Biochemist: The target is a helix-turn-helix transcriptional regulator from Pseudomonadota, possibly just one domain of it.

Its sequence: MHRLINLLTGPWTTYILWLIRSQGPQRFGQLRKHMPKISAKVLTERLRMLEEEKIIDRFQEETIPPKVTYSLTKRGKELDKILDEINKIAKKWYRG

The starting nanobody: EVQLVESGGGLVQAGGSLRLSCVASGITLSKHISAWYRQPPGNERDWVATIHKDNDYEADSVKGRFTVSRDNAKNTLYLQMNSLEPEDTATYYCWDSKRNIWGQGTLVTVSS

This is the structural model for those sequences.
Amino acid sequence: MHRLINLLTGPWTTYILWLIRSQGPQRFGQLRKHMPKISAKVLTERLRMLEEEKIIDRFQEETIPPKVTYSLTKRGKELDKILDEINKIAKKWYRG
Amino acid sequence: EVQLVESGGGLVQAGGSLRLSCVASGITLSKHISAWYRQPPGNERDWVATIHKDNDYEADSVKGRFTVSRDNAKNTLYLQMNSLEPEDTATYYCWDSKRNIWGQGTLVTVSS
Repeated sequence: MHRLINLLTGPWTTYILWLIRSQGPQRFGQLRKHMPKISAKVLTERLRMLEEEKIIDRFQEETIPPKVTYSLTKRGKELDKILDEINKIAKKWYRG
Repeated sequence: EVQLVESGGGLVQAGGSLRLSCVASGITLSKHISAWYRQPPGNERDWVATIHKDNDYEADSVKGRFTVSRDNAKNTLYLQMNSLEPEDTATYYCWDSKRNIWGQGTLVTVSS
């Protein structure tokens, strides 16, 4: 219980998950575009945590500089109902 | 040369089913993130479903109706579309994360 709550309540973390779940595979730059106030350091840290928890996977292209794309795992998909209920409430409260 | 070629689109009645195929050449789909996108007439391209390694997932709008899969021996990505609705009418595109490559698309038209 505590480990998952700490993960999901971190700044930007749940929104990152929502973006990958709702819009499909995402590159780092695509995620930053949705969150213009996030620093690159924070986004990197959040993505690393999600990868370590096996909630997302990353694919790194062997280019210079490397291009990285993130996608949802089966474990990450288990959060679907939680993200759905958050979105429903947000739309109701903020007309969003 | 790298190519993604979609096929299996066509005209289908609401409630019907179609299976789309995407044959890849020049890349190995099982090593990458692969996805289906669709572009409804006059609209932006929307994500439909993704597969990477053992992980697959679908957009909410098609959840329970569409299933993405891959045949590694044939280097082919599939989209099984069931319970089709008129709002599923779109050009469907195969996508691979290697060099951000797209197919040319296959048109699916769902009539009421």

Where is the site?

Structural biologist: It spans the target's strands around Phe59 and Ser71, loops carrying Pro25 and Glu62, and adjoining helices. Numbering is sequential along each chain, not by antibody convention. All structures and binding effects here come from computation rather than measurement.

Biochemist: Each variant alters the nanobody, starting from the best design so far. What about Asp56 to Glu with Ser97 to Thr?

Structural biologist: That is predicted to weaken binding. In CDR2, Asp56 only grazed target Lys77; in CDR3, Ser97 lay against target Phe59. Threonine's extra methyl might crowd that ring, but the variant has no reliable pose to inspect.

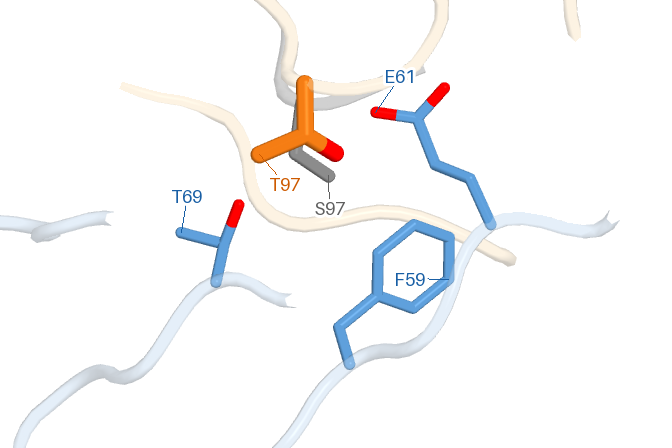
Ser97 to Thr near target Phe59, Glu61 and Thr69, with the old side chain gray, the new orange and target residues blue. In every panel, a dashed line is a polar contact in that particular model; a bond that most other predictions lack is treated as absent in the text.

Biochemist: And Ile33 to Leu with Ser97 to Ala?

Structural biologist: The pair is predicted to stabilize the complex, and both carry forward. Leu33 in CDR1 keeps isoleucine's contacts with target Pro25, Phe59, Thr69 and Ser71, while Ala97 still meets Phe59. Binder Tyr57 gains a hydrogen bond to target Ile20's backbone, though Arg99 loses its bond to target Glu61. These nonpolar side chains may fit the patch more comfortably.

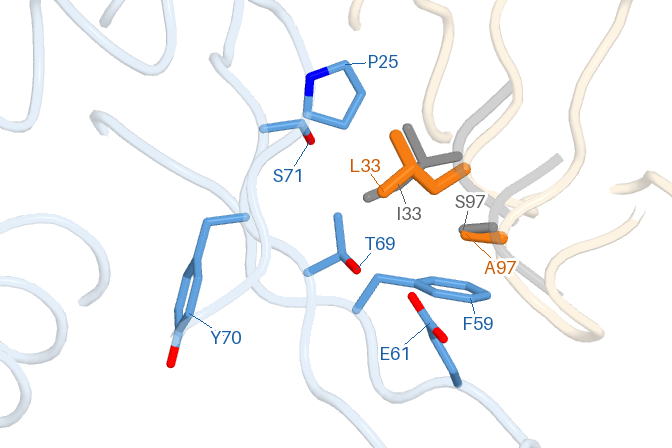
Ile33 to Leu and Ser97 to Ala beside target Pro25, Phe59, Thr69 and Ser71.

Biochemist: His52 to Arg with Lys98 to Arg?

Structural biologist: Predicted to be harmful. Arg98 keeps lysine's contacts with target Phe59 and Glu62. In CDR2, however, histidine touched target Asp57 and Phe59, whereas Arg52 reaches only Asp57. Neighboring hydrogen bonds also disappear, so the longer side chain may unsettle that loop.

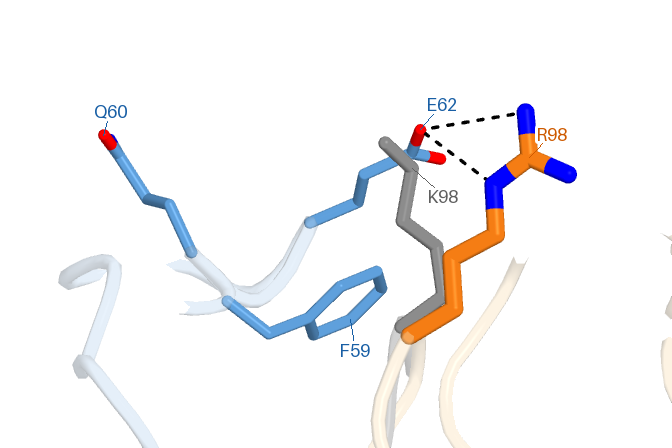
Lys98 to Arg near target Phe59 and Glu62.

Biochemist: What of His32 to Asn, Lys98 to Arg and Arg99 to Lys?

Structural biologist: Together they are predicted to strengthen binding, and all are kept. Asn32 in CDR1 rests against target Phe59, which histidine only brushed, so the smaller amide may sit better. Positions 98 and 99 retain their salt bridges to target Glu62.

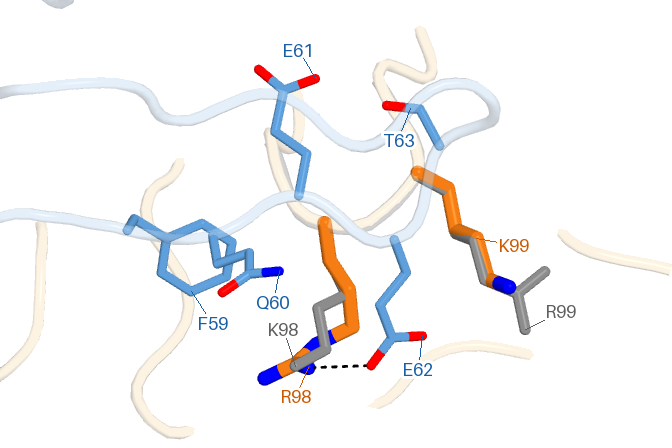
Lys98 to Arg and Arg99 to Lys near target Phe59, Glu61 and Glu62.

Biochemist: In CDR2, Lys53 to His with Asn55 to Lys?

Structural biologist: These are predicted to destabilize the complex greatly. Lys53 hardly reached target Asp57, but Asn55 hydrogen-bonded to it and to target Lys74's backbone, while touching Thr73. Neither new residue holds a lasting contact. A short amide can both donate and accept hydrogen bonds, which lysine's side chain cannot.

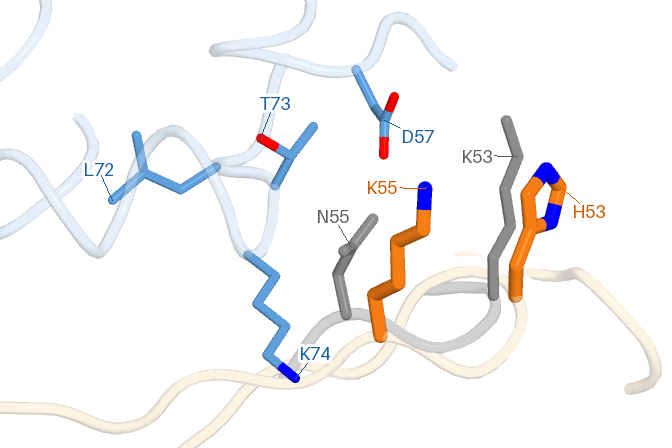
Asn55 to Lys and Lys53 to His near target Asp57, Thr73 and Lys74.

Biochemist: Leu33 to Tyr with Asn55 to Arg?

Structural biologist: Severely damaging, by the prediction, and no dependable pose emerges. Tyrosine may be too bulky for leucine's place between target Pro25 and Phe59, and arginine too long for asparagine's hydrogen bonds.

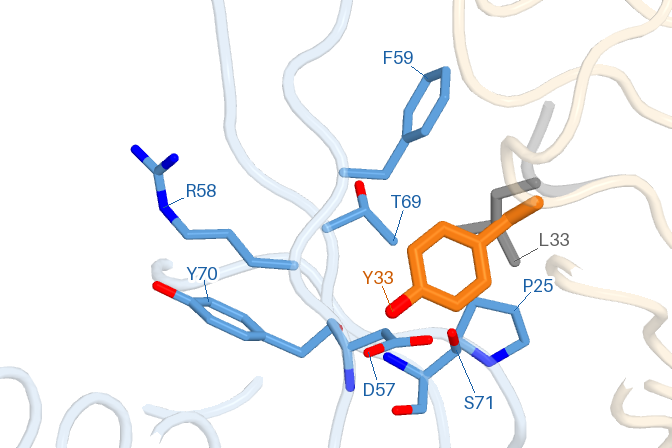
Leu33 to Tyr, laid onto the earlier design's pose, among target Pro25, Phe59, Thr69 and Ser71.

Biochemist: How about Asp56 to Ala with Tyr57 to Asp?

Structural biologist: Binding is predicted to weaken. Ala56 makes a backbone hydrogen bond to target Lys77, but the binder's new Asp57 gives up tyrosine's packing and hydrogen bond with target Leu72. It also sits near target Asp80, where like charges probably repel.

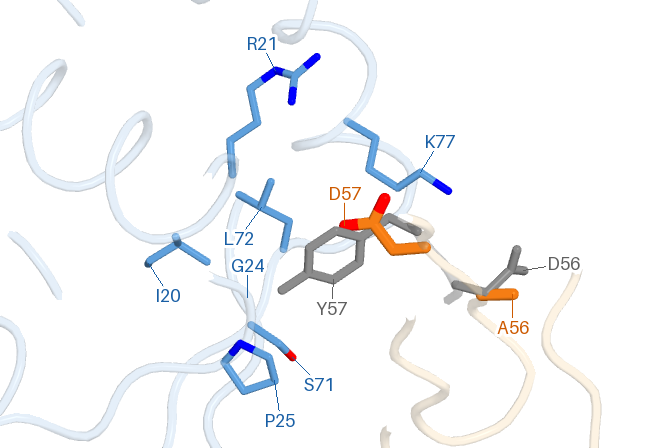
Tyr57 to Asp and Asp56 to Ala near target Leu72 and Lys77.

Biochemist: Asp56 to Gly, Tyr57 to Arg and Ala97 to Ser?

Structural biologist: This variant is predicted to be harmful. Gly56 bonds through its backbone to target Lys77. Arg57 forms a salt bridge with target Asp80, but approaches target Arg21 and loses the Leu72 contacts. Ser97 only skims target Phe59. Charge pairing apparently cannot offset the lost packing.

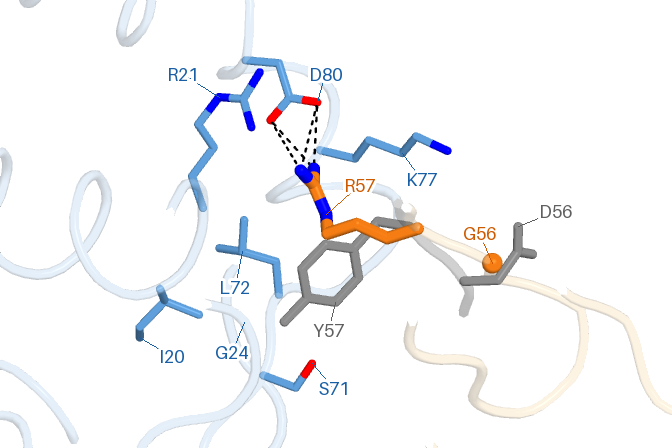
Tyr57 to Arg and Asp56 to Gly near target Arg21, Leu72, Lys77 and Asp80.

Biochemist: And Arg98 to Lys with Lys99 to Arg?

Structural biologist: That is predicted to be tolerated, with essentially no change, so the best design so far stays. Lys98 preserves arginine's contacts, while Arg99 loosens from target Glu62. This undoes the earlier replacements at 98 and 99, which points to Asn32 as the source of that gain.

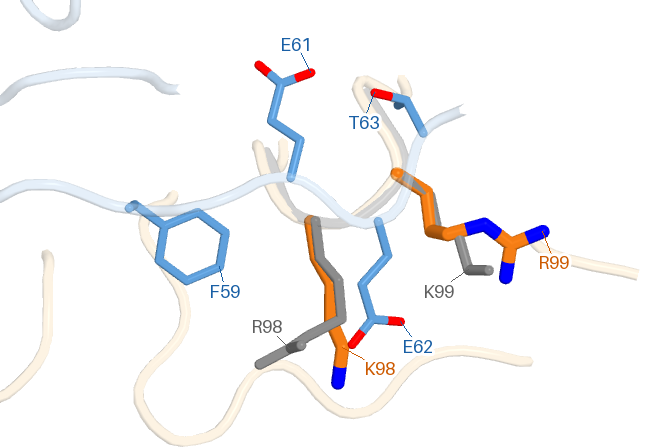
Arg98 to Lys and Lys99 to Arg near target Phe59, Glu62 and Thr63.

Biochemist: Asn32 to Tyr with Arg98 to Lys?

Structural biologist: The complex is predicted to be destabilized. Tyr32 still touches target Phe59, but Lys98 no longer does, and Lys99 loses its salt bridge to target Glu62. Since Lys98 was just tolerated, the large ring may be displacing its neighbors.

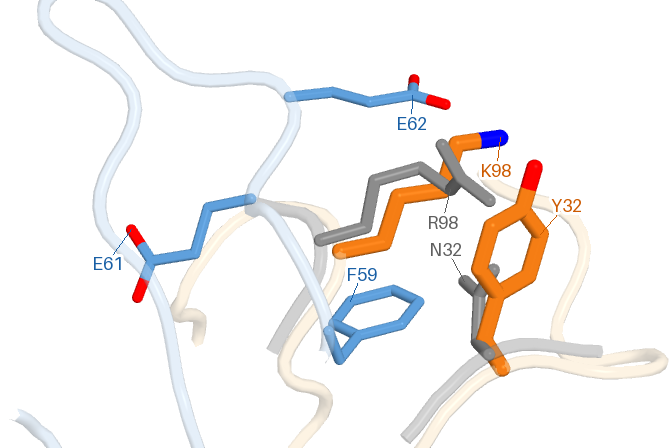
Arg98 to Lys and Asn32 to Tyr near target Phe59 and Glu62.

Biochemist: Leu33 to Lys, Tyr57 to Ile and Lys99 to Pro?

Structural biologist: They are predicted to weaken binding sharply, leaving no trustworthy pose. Any could contribute: lysine brings charge to a largely nonpolar patch, isoleucine lacks a hydroxyl for target Leu72's backbone, and proline cannot pair with target Glu62.

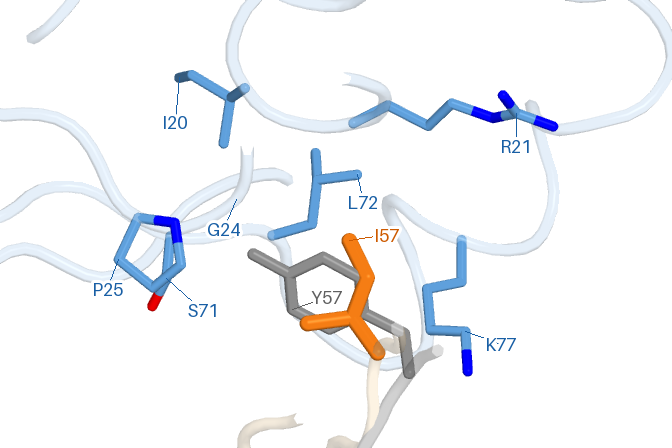
Tyr57 to Ile near target Ile20, Leu72 and Lys77.

Biochemist: Leu33 to Ser with Asp56 to Ser?

Structural biologist: The predicted harm is large, and the pose is again uncertain. Asp56 made little contact, so I suspect Ser33, probably too small and polar to fill leucine's space against target Pro25 and Phe59.

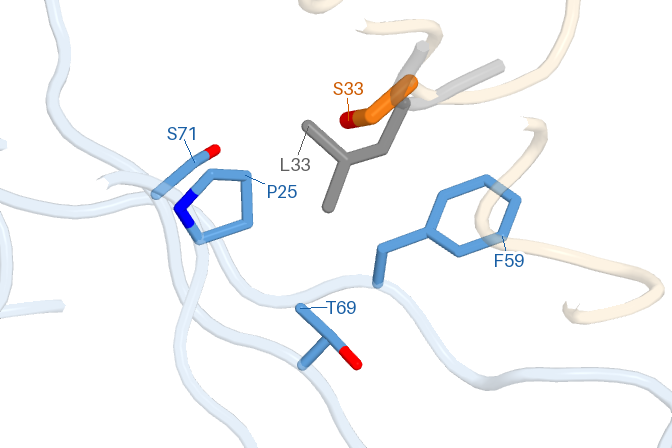
Leu33 to Ser, laid onto the earlier design's pose, near target Pro25, Phe59, Thr69 and Ser71.

Biochemist: His52 to Lys with Asn100 to Ala?

Structural biologist: This is predicted to be damaging. Lys52 gains a salt bridge to target Asp57 but leaves Phe59, and binder Asn55 loses its hydrogen bonds. Position 100 in CDR3 stays marginal. As with arginine, a long cation at 52 seems to disturb CDR2.

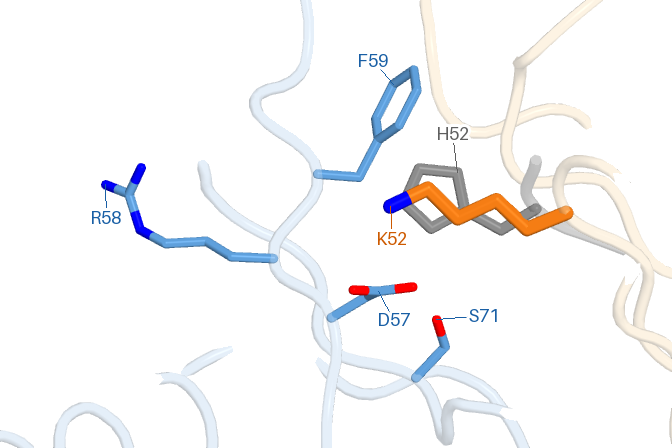
His52 to Lys near target Asp57, Phe59 and Ser71.

Biochemist: What about Asn55 to Gly with Asn100 to Val?

Structural biologist: A major destabilization is predicted. Val100 settles against target Glu61 and Thr63, but Gly55 loses asparagine's hold on target Asp57, Thr73 and Lys74. Binder Asp54 also loses its bond to Lys74, suggesting that the amide helps organize the loop.

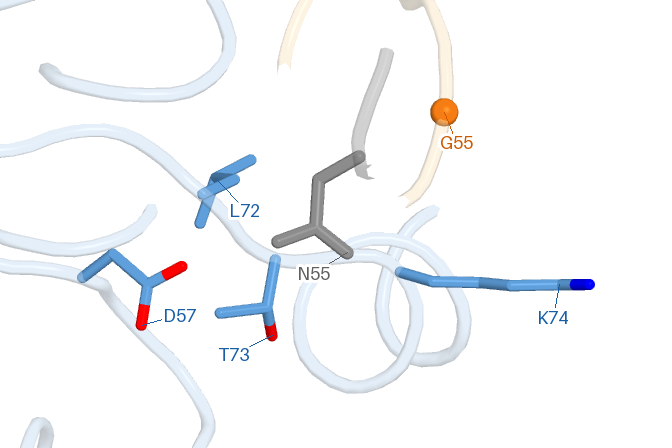
Asn55 to Gly near target Asp57, Thr73 and Lys74.

Biochemist: Ser34 to Thr with Asn100 to Asp?

Structural biologist: These are predicted to be advantageous, and both are retained. Position 34 in CDR1 has no lasting target contact either way. Asp100 turns a glancing contact with target Arg27 into a salt bridge, despite target Glu61 nearby. That plausibly explains the gain, though Thr34 could help indirectly.

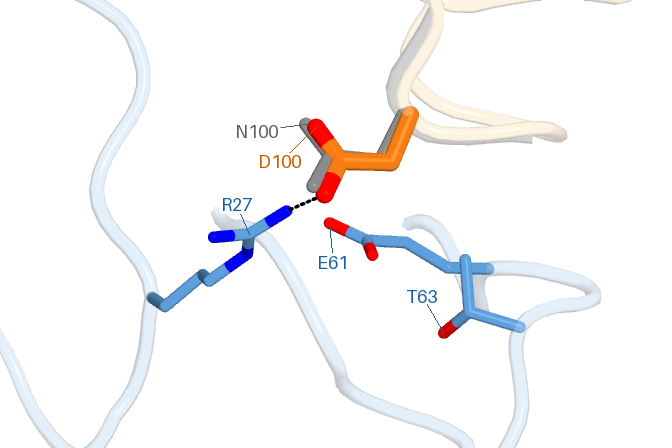
Asn100 to Asp near target Arg27, Glu61 and Thr63.

Biochemist: Leu33 to Phe with Arg98 to Lys?

Structural biologist: Binding is predicted to weaken substantially. Lys98 keeps arginine's contacts, but Phe33 loses target Thr69. Binder Asn32 also leaves target Phe59, while His52 no longer packs against target Asp57 and Asn55 loses its bond to it. The rigid ring probably crowds the interface.

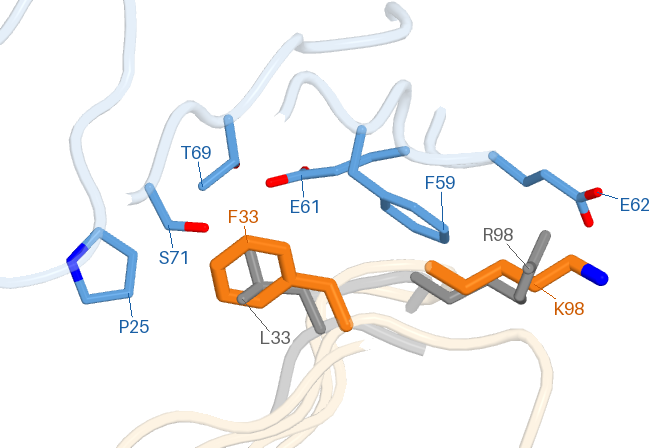
Arg98 to Lys and Leu33 to Phe near target Pro25, Phe59, Glu62 and Thr69.

Biochemist: Which design is best overall?

Structural biologist: The one carrying Asn32, Leu33, Thr34, Ala97, Arg98, Lys99 and Asp100. It is predicted to bind far better than the start, with moderate confidence in the modelled interface.

Its sequence: EVQLVESGGGLVQAGGSLRLSCVASGITLSKNLTAWYRQPPGNERDWVATIHKDNDYEADSVKGRFTVSRDNAKNTLYLQMNSLEPEDTATYYCWDARKDIWGQGTLVTVSS

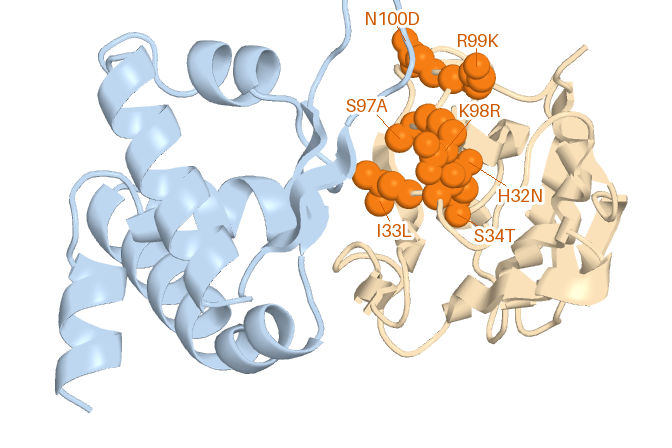
The whole final complex, with the target pale blue, the binder pale orange and side chains that differ from the start as orange spheres.

Biochemist: So what does this target want?

Structural biologist: The predictions favor a snug fit around target Pro25 and Phe59: leucine at binder position 33, flanked by compact Asn32 and Ala97. In CDR2 they favor His52, Asn55 for hydrogen bonds to target Asp57 and Lys74, and Tyr57 for packing and backbone bonds at target Ile20 and Leu72. CDR3 suits positive residues at 98 and 99 facing target Glu62, and an acid at 100 facing Arg27. In the unchanged framework, Trp47 covers target Pro25, while Asp60 and Lys63 pair with target Arg21 and Asp80.

Because replacements came in groups, individual effects remain inferences. Still, the predictions argue against aromatic, charged or tiny residues at 33, long cations at 52, and giving up Asn55 or Tyr57. A new salt bridge seems to help only when the existing packing and hydrogen bonds survive.